Engineer: How does a nanobody grip a site made of flexible methionines, aromatic rings, prolines and exposed backbone? The target is a bacterial protein of the glyoxalase/bleomycin resistance/extradiol dioxygenase family.

Target sequence: MIASLNPFLNFAGDAKAAIALYEKALGAKVEAIMPWTAEMMGGGDVPPGMTDKVMYAKLAIGNGAIELSDVPPGIEVGVGNNHQVILHIETPDKLDKIFNALGDGGEVQMPPENMFWGARYAKLVDRFGISWAFHCQLEPPPQ

Starting nanobody: QVQLQESGGGLVQPGGSLRLSCAASGTDFFRFSMGWYRQAPGKERELVASIARHDYTNYAESVEGRFTISRDNVKNTLYLQMNSLKPEDTAMYYCRDFMDNSWGQGTQVTVSS

Predicted complex (target, then binder):
Amino acid sequence: MIASLNPFLNFAGDAKAAIALYEKALGAKVEAIMPWTAEMMGGGDVPPGMTDKVMYAKLAIGNGAIELSDVPPGIEVGVGNNHQVILHIETPDKLDKIFNALGDGGEVQMPPENMFWGARYAKLVDRFGISWAFHCQLEPPPQ
Amino acid sequence: QVQLQESGGGLVQPGGSLRLSCAASGTDFFRFSMGWYRQAPGKERELVASIARHDYTNYAESVEGRFTISRDNVKNTLYLQMNSLKPEDTAMYYCRDFMDNSWGQGTQVTVSS
Repeated sequence: MIASLNPFLNFAGDAKAAIALYEKALGAKVEAIMPWTAEMMGGGDVPPGMTDKVMYAKLAIGNGAIELSDVPPGIEVGVGNNHQVILHIETPDKLDKIFNALGDGGEVQMPPENMFWGARYAKLVDRFGISWAFHCQLEPPPQ
Repeated sequence: QVQLQESGGGLVQPGGSLRLSCAASGTDFFRFSMGWYRQAPGKERELVASIARHDYTNYAESVEGRFTISRDNVKNTLYLQMNSLKPEDTAMYYCRDFMDNSWGQGTQVTVSS
């Protein structure tokens, strides 16, 4: 039985800045954070350049979570285009605010637009290379 | 809280090999940071090897090239493969979870001719 499903995001040393962006833009709440420290290595060496970078963090967002880490040197962090983290947002106004905040310094793929199937939709890549989609179900007309 | 149980110790001749296992239970998430320690009679407990996120490892100088730490996250088990064993490797070996500072009860490794 699968107990849960969360995206895991890898960063090359700037995970703290990403956490700050996600706190501000997404209202993310840090549930756990564990740094690269000698203590977490049992007194052994921390990977070069990784002191106090993020070994692991979990952020609560709405009813879900994302997990993330800074990877040590020698592990490549590739940017792919065949996956996205999708945010289902309560209102079109909130979607636009989150889109603008999360997308600061990033690249717009699809600006917020009302689609023929009854949703407001958008896509961007944030300044850390993470791909996001935004979806808000539009209310049907009153009748 | 995590519970740790070591196994795989025993008596072996110099040059031989052993594989230690540490089964972890009592938690719902992956162990990110764990290690093996050893304590010979009359000596302080010393770090032998550790493994962290992304399989980043550390080894004591005295065992580097001979011992390999690894883990199986599906079985929730930490391993120590010990090759080219020497009499000075004789000790009680302990598994430790650095995230909550849990220790196992230990498994004895004795290397003698």

Analyst: Such a surface offers both nonpolar packing and hydrogen bonds. All structures and binding outcomes here are computed predictions, with none measured. Numbering runs sequentially along each chain, without an antibody scheme, and each variant is compared with the template, the best design so far.

Engineer: What happens with F32E, S33F and R53V? The binder's Phe32 rests on target Tyr56, Ser33 hydrogen-bonds to the target's Met40 backbone, and Arg53 lies against target Phe8, Trp36 and Met55.

Analyst: This variant is less likely to bind, by the model. No reliable pose emerges, and the effects of added charge, added bulk and a shortened side chain cannot be separated.

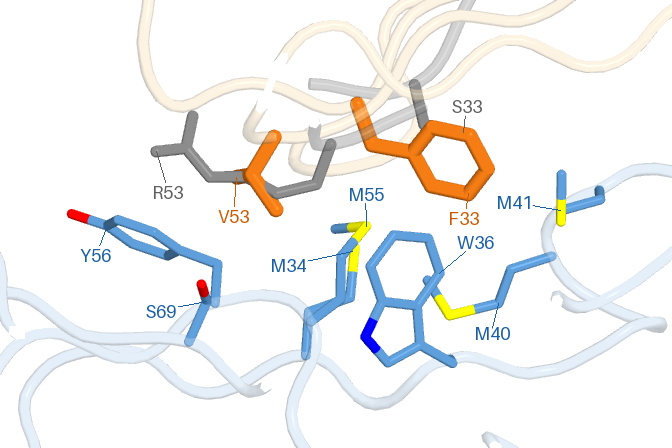
R53V and S33F near target Trp36, Met40 and Met55, with old side chains gray, new ones orange and target residues blue. Here and below, any dashes link polar atoms that lie close in one sampled model; only those that persist from model to model count as bonds in the text.

Engineer: And F32I alone, replacing the ring that touches target Tyr56?

Analyst: Predicted affinity is essentially unchanged, so the template stays. Ile32 reaches target Met34 and Met55 as well as Tyr56, suggesting that a branched hydrocarbon can stand in for the ring.

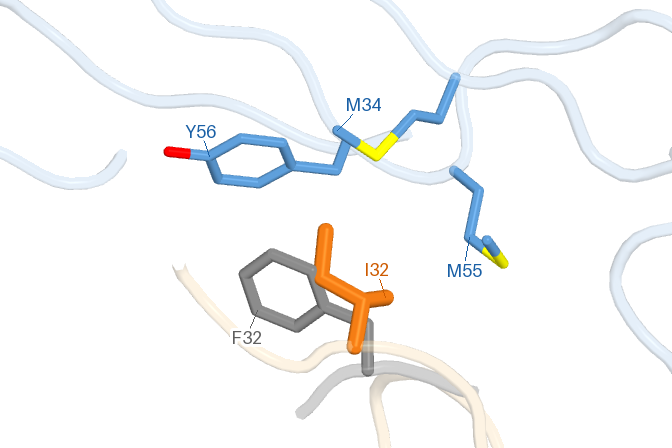
F32I beside target Met34, Met55 and Tyr56.

Engineer: In CDR2, Ala52 sits against target Trp36 and Met41. What does A52Q do?

Analyst: It is predicted to destabilize the complex. The placement becomes uncertain, but a polar amide plausibly finds poor hydrogen-bond partners among those nonpolar groups.

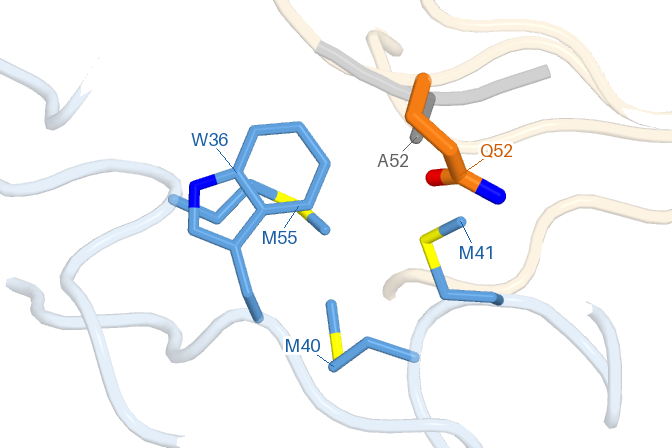
A52Q among target Trp36, Met40, Met41 and Met55.

Engineer: Take F32I, A52P and R53Y together. The original residues meet target Tyr56, the Trp36–Met41 pair, and Phe8, Trp36 and Met55, respectively.

Analyst: The predicted effect is negative, with no dependable pose. Since F32I alone is neutral, suspicion falls on the CDR2 pair, where proline could constrain the loop or tyrosine fit poorly.

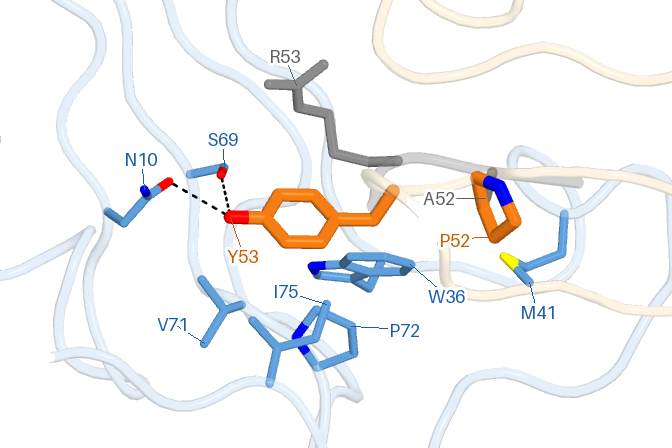
R53Y and A52P near target Trp36, Met41, Ser69 and Val71.

Engineer: What about D100G? That CDR3 aspartate has no lasting contact with the target.

Analyst: The model finds binding about as likely as before. Glycine makes no steady contact either, so this charge seems dispensable, and the template keeps Asp100.

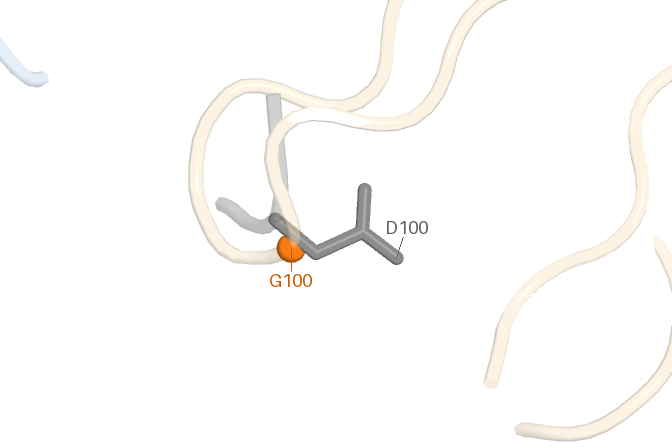
D100G, with no target residue close enough to draw.

Engineer: Consider S50K, R53K and Y56R. Ser50 bonds to the target's Met41 backbone, Arg53 touches target Phe8, Trp36 and Met55, and the binder's Tyr56 covers target Trp36, Met41, Val46, Pro47 and Pro72.

Analyst: Together they are expected to reduce affinity sharply. There is no trustworthy pose to inspect. New positive charges on a largely nonpolar patch could be costly, though no single substitution can be blamed.

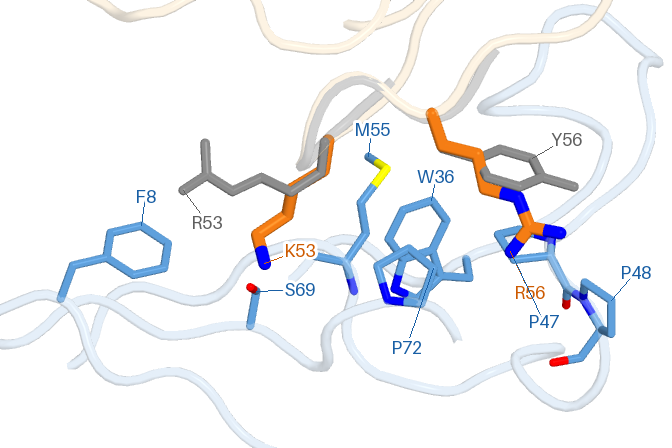
Y56R and R53K laid onto the template's pose, near target Phe8, Trp36, Pro47 and Pro72.

Engineer: Phe98 in CDR3 lies across target Met40, Met41 and Gly42. How does F98S fare?

Analyst: The predicted effect is neutral, and it is not adopted. Ser98 retains only Met40, while the binder's Phe32 picks up target Met34 and its Met99 picks up target Met40, perhaps compensating.

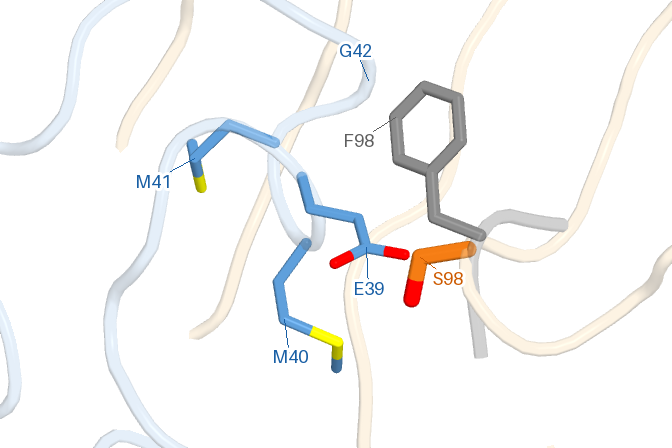
F98S beside the target stretch from Glu39 to Gly42.

Engineer: And F98Y, adding a hydroxyl to the ring on that same stretch?

Analyst: By the model, binding becomes less likely, and the pose is unresolved. Given that serine is tolerated, the trouble may be a hydroxyl held at the far end of a rigid ring, where it could crowd the target.

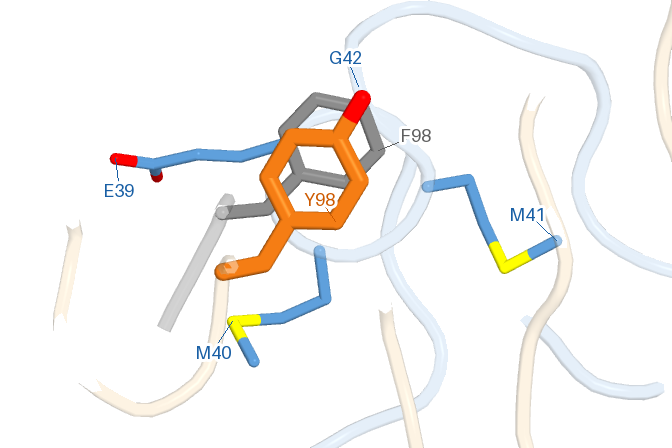
F98Y near target Glu39, Met40, Met41 and Gly42.

Engineer: What of S50V, at the serine hydrogen-bonded to the target's Met41 backbone?

Analyst: Affinity is expected to fall. No firm pose results, but valine lacks a hydroxyl and adds a branch, so it may forfeit that bond or crowd the backbone.

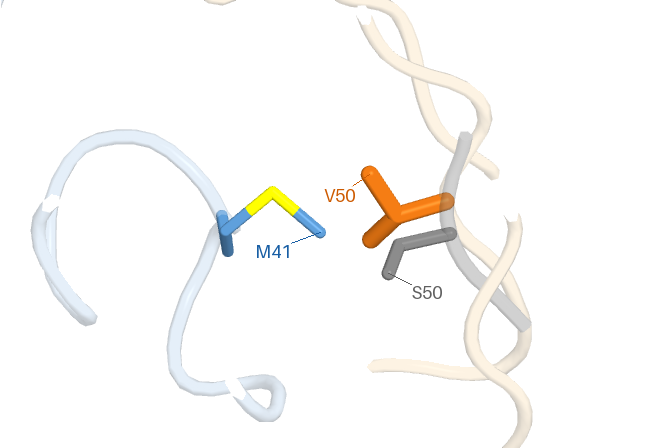
S50V next to target Met41.

Engineer: How does F98L compare with the phenylalanine on target Met40, Met41 and Gly42?

Analyst: Predicted stability stays about level, leaving Phe98 in the template. Leu98 touches just Gly42, so the ring's broader packing appears to add little.

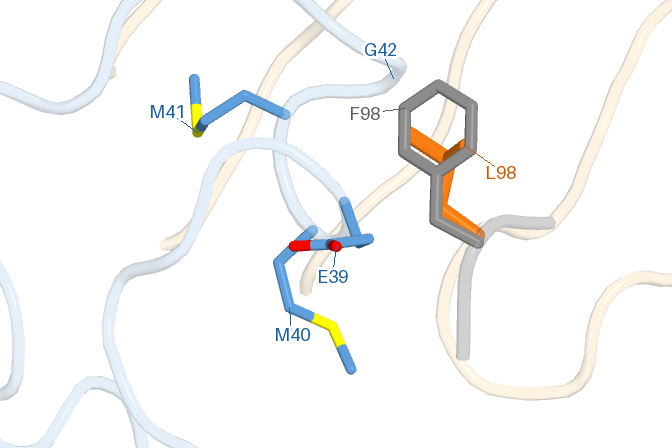
F98L alongside target Met40, Met41 and Gly42.

Engineer: Now combine R53N, Y56D and F98Y. Arg53 meets target Phe8, Trp36 and Met55, the binder's Tyr56 spans target Trp36, Met41, Val46, Pro47 and Pro72, and Phe98 covers target Met40 to Gly42.

Analyst: The predicted effect is strongly negative, without a credible pose. F98Y is already unfavorable alone, and short polar residues in CDR2 probably give up nonpolar packing as well.

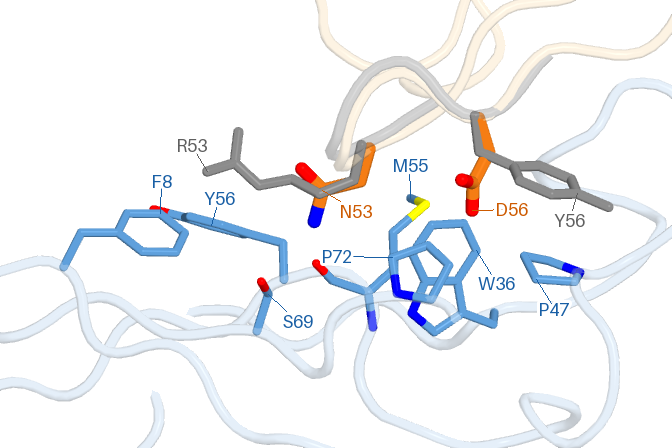
Y56D and R53N laid onto the template's pose, near target Phe8, Trp36, Met55 and Pro72.

Engineer: What do F29Y, R31D and H54F bring? Phe29 and Arg31 make no steady target contact, while His54 hydrogen-bonds to target Ser69 and leans on Val71, Pro72 and Ile75.

Analyst: They are predicted to stabilize the complex, and this variant becomes the template. Phe54 trades the hydrogen bond for packing on Ser69, keeps the other neighbors and adds target Trp36, while the binder's Tyr56 leaves target Pro72. Tyr29 and Asp31 make no steady contact. A less polar ring plausibly suits this patch, but H54F is not isolated.

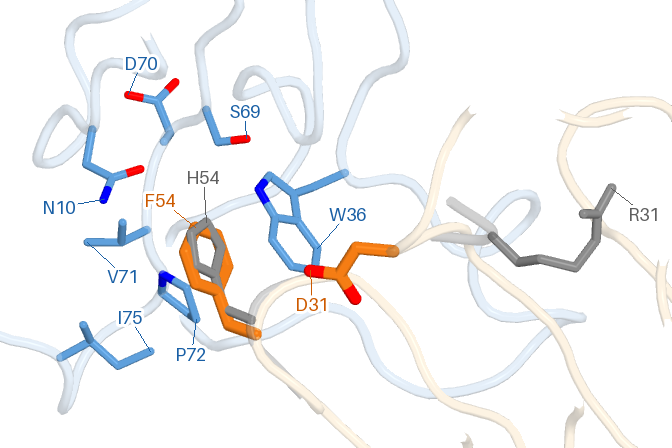
H54F and R31D, shown with target Trp36, Ser69, Val71, Pro72 and Ile75.

Engineer: In this template Phe32 only grazes target Met34. What does F32I do here?

Analyst: Here it is expected to enhance affinity, and it is carried forward. Ile32 settles against target Met55 and Tyr56. The binder's Tyr29 gains target Ala32 and its Ala52 gains target Met55, although framework Tyr37 loses its bond to the target's Gly42 backbone. The once neutral substitution may help because phenylalanine now has so little contact to give up.

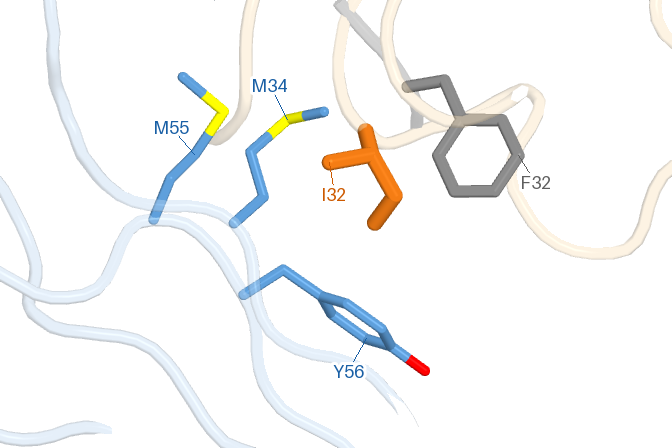
F32I with target Met34, Met55 and Tyr56.

Engineer: Phe54 contacts target Trp36, Ser69, Val71, Pro72 and Ile75. What about F54W?

Analyst: The model rates it less likely to bind, so Phe54 stays. Tryptophan keeps those neighbors and adds target Asp70, so the contacts do not explain the decline.

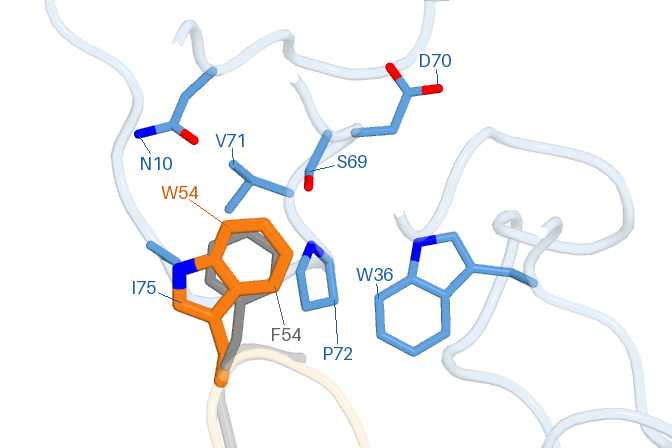
F54W near target Trp36, Ser69, Asp70, Val71, Pro72 and Ile75.

Engineer: How about S33A, A52F and N58V? Ser33 bonds to the target's Met40 backbone, and Ala52 touches target Trp36, Met41 and Met55. Asn58 rests on target Gly44 and Asp45, bonding to the latter's backbone.

Analyst: The predicted effect is positive, and all three enter the template. The pose shifts: Ala33 meets target Met55, Phe52 adds target Met40, and Val58 lies on target Met41. The binder's Ser50 switches its backbone bond from target Met41 to Met40, and Arg53 leaves target Trp36 and bonds to Asn10. The binder's Tyr56 regains target Pro72, while Tyr29 loses target Ala32. Fuller nonpolar packing around the methionines is a likely reason, with credit belonging to the set.

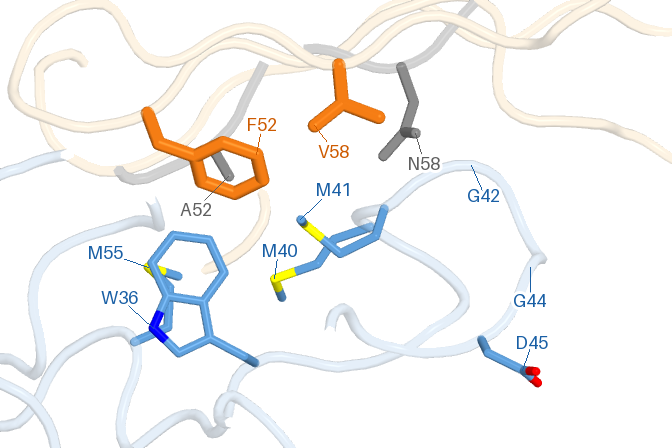
A52F and N58V near target Trp36, Met40, Met41, Asp45 and Met55.

Engineer: And V58A, trimming the valine that touches target Met41?

Analyst: This is predicted to stabilize the complex, and it is kept. Ala58 still touches Met41, while the binder's Phe52 loses that contact. A smaller group may let the methionine settle more comfortably, though the contacts alone do not show why.

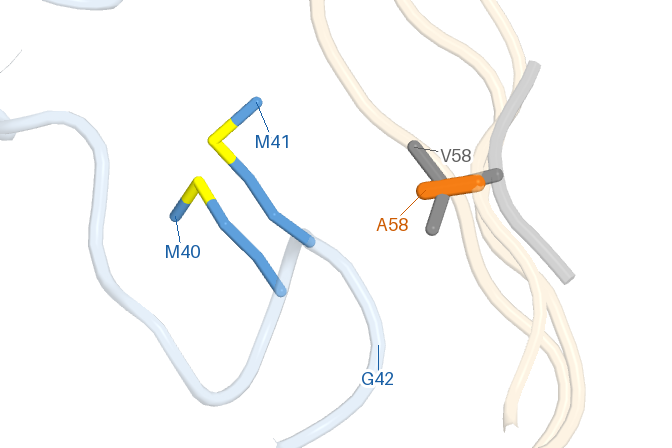
V58A beside target Met40, Met41 and Gly42.

Engineer: Which design comes out best overall?

Analyst: That last variant, carrying F29Y, R31D, F32I, S33A, A52F, H54F and N58A. By the model it is far more likely to bind than the start, and its interface is confidently predicted.

Final sequence: QVQLQESGGGLVQPGGSLRLSCAASGTDYFDIAMGWYRQAPGKERELVASIFRFDYTAYAESVEGRFTISRDNVKNTLYLQMNSLKPEDTAMYYCRDFMDNSWGQGTQVTVSS

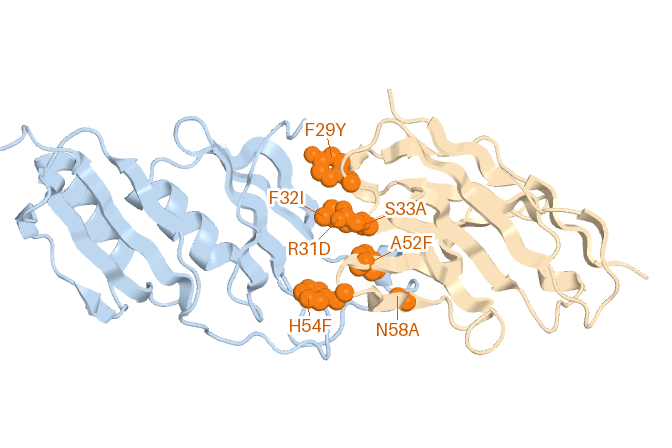
The final complex, with the target pale blue, the binder pale orange and side chains that differ from the start as orange spheres.

Engineer: So what does this target want from a binder?

Analyst: The predictions favor a nonpolar core built from CDR1 and CDR2. Ile32 and Ala33 meet target Met55, Phe52 covers target Trp36, Met40 and Met55, and Phe54 rests on target Val71, Pro72 and Ile75. The binder's aromatic Tyr56 and small Ala58 share target Met41. At the sides, Tyr29 and Met99 touch target Tyr56, and framework Leu47 touches target Gly42.

Polar groups are favored where they have partners: Ser50 with the target's Met40 backbone, Arg53 with target Asn10 and Ser69, and Tyr37 and Arg96 with target Glu39, the arginine through a salt bridge.

On the binder, the predictions argue against glutamine at 52, valine at 50, tryptophan at 54 and tyrosine at 98, although serine or leucine at 98 is tolerated in the starting design. Combinations that replace Arg53 or put a charge at 56 also fare poorly, with the individual causes unresolved.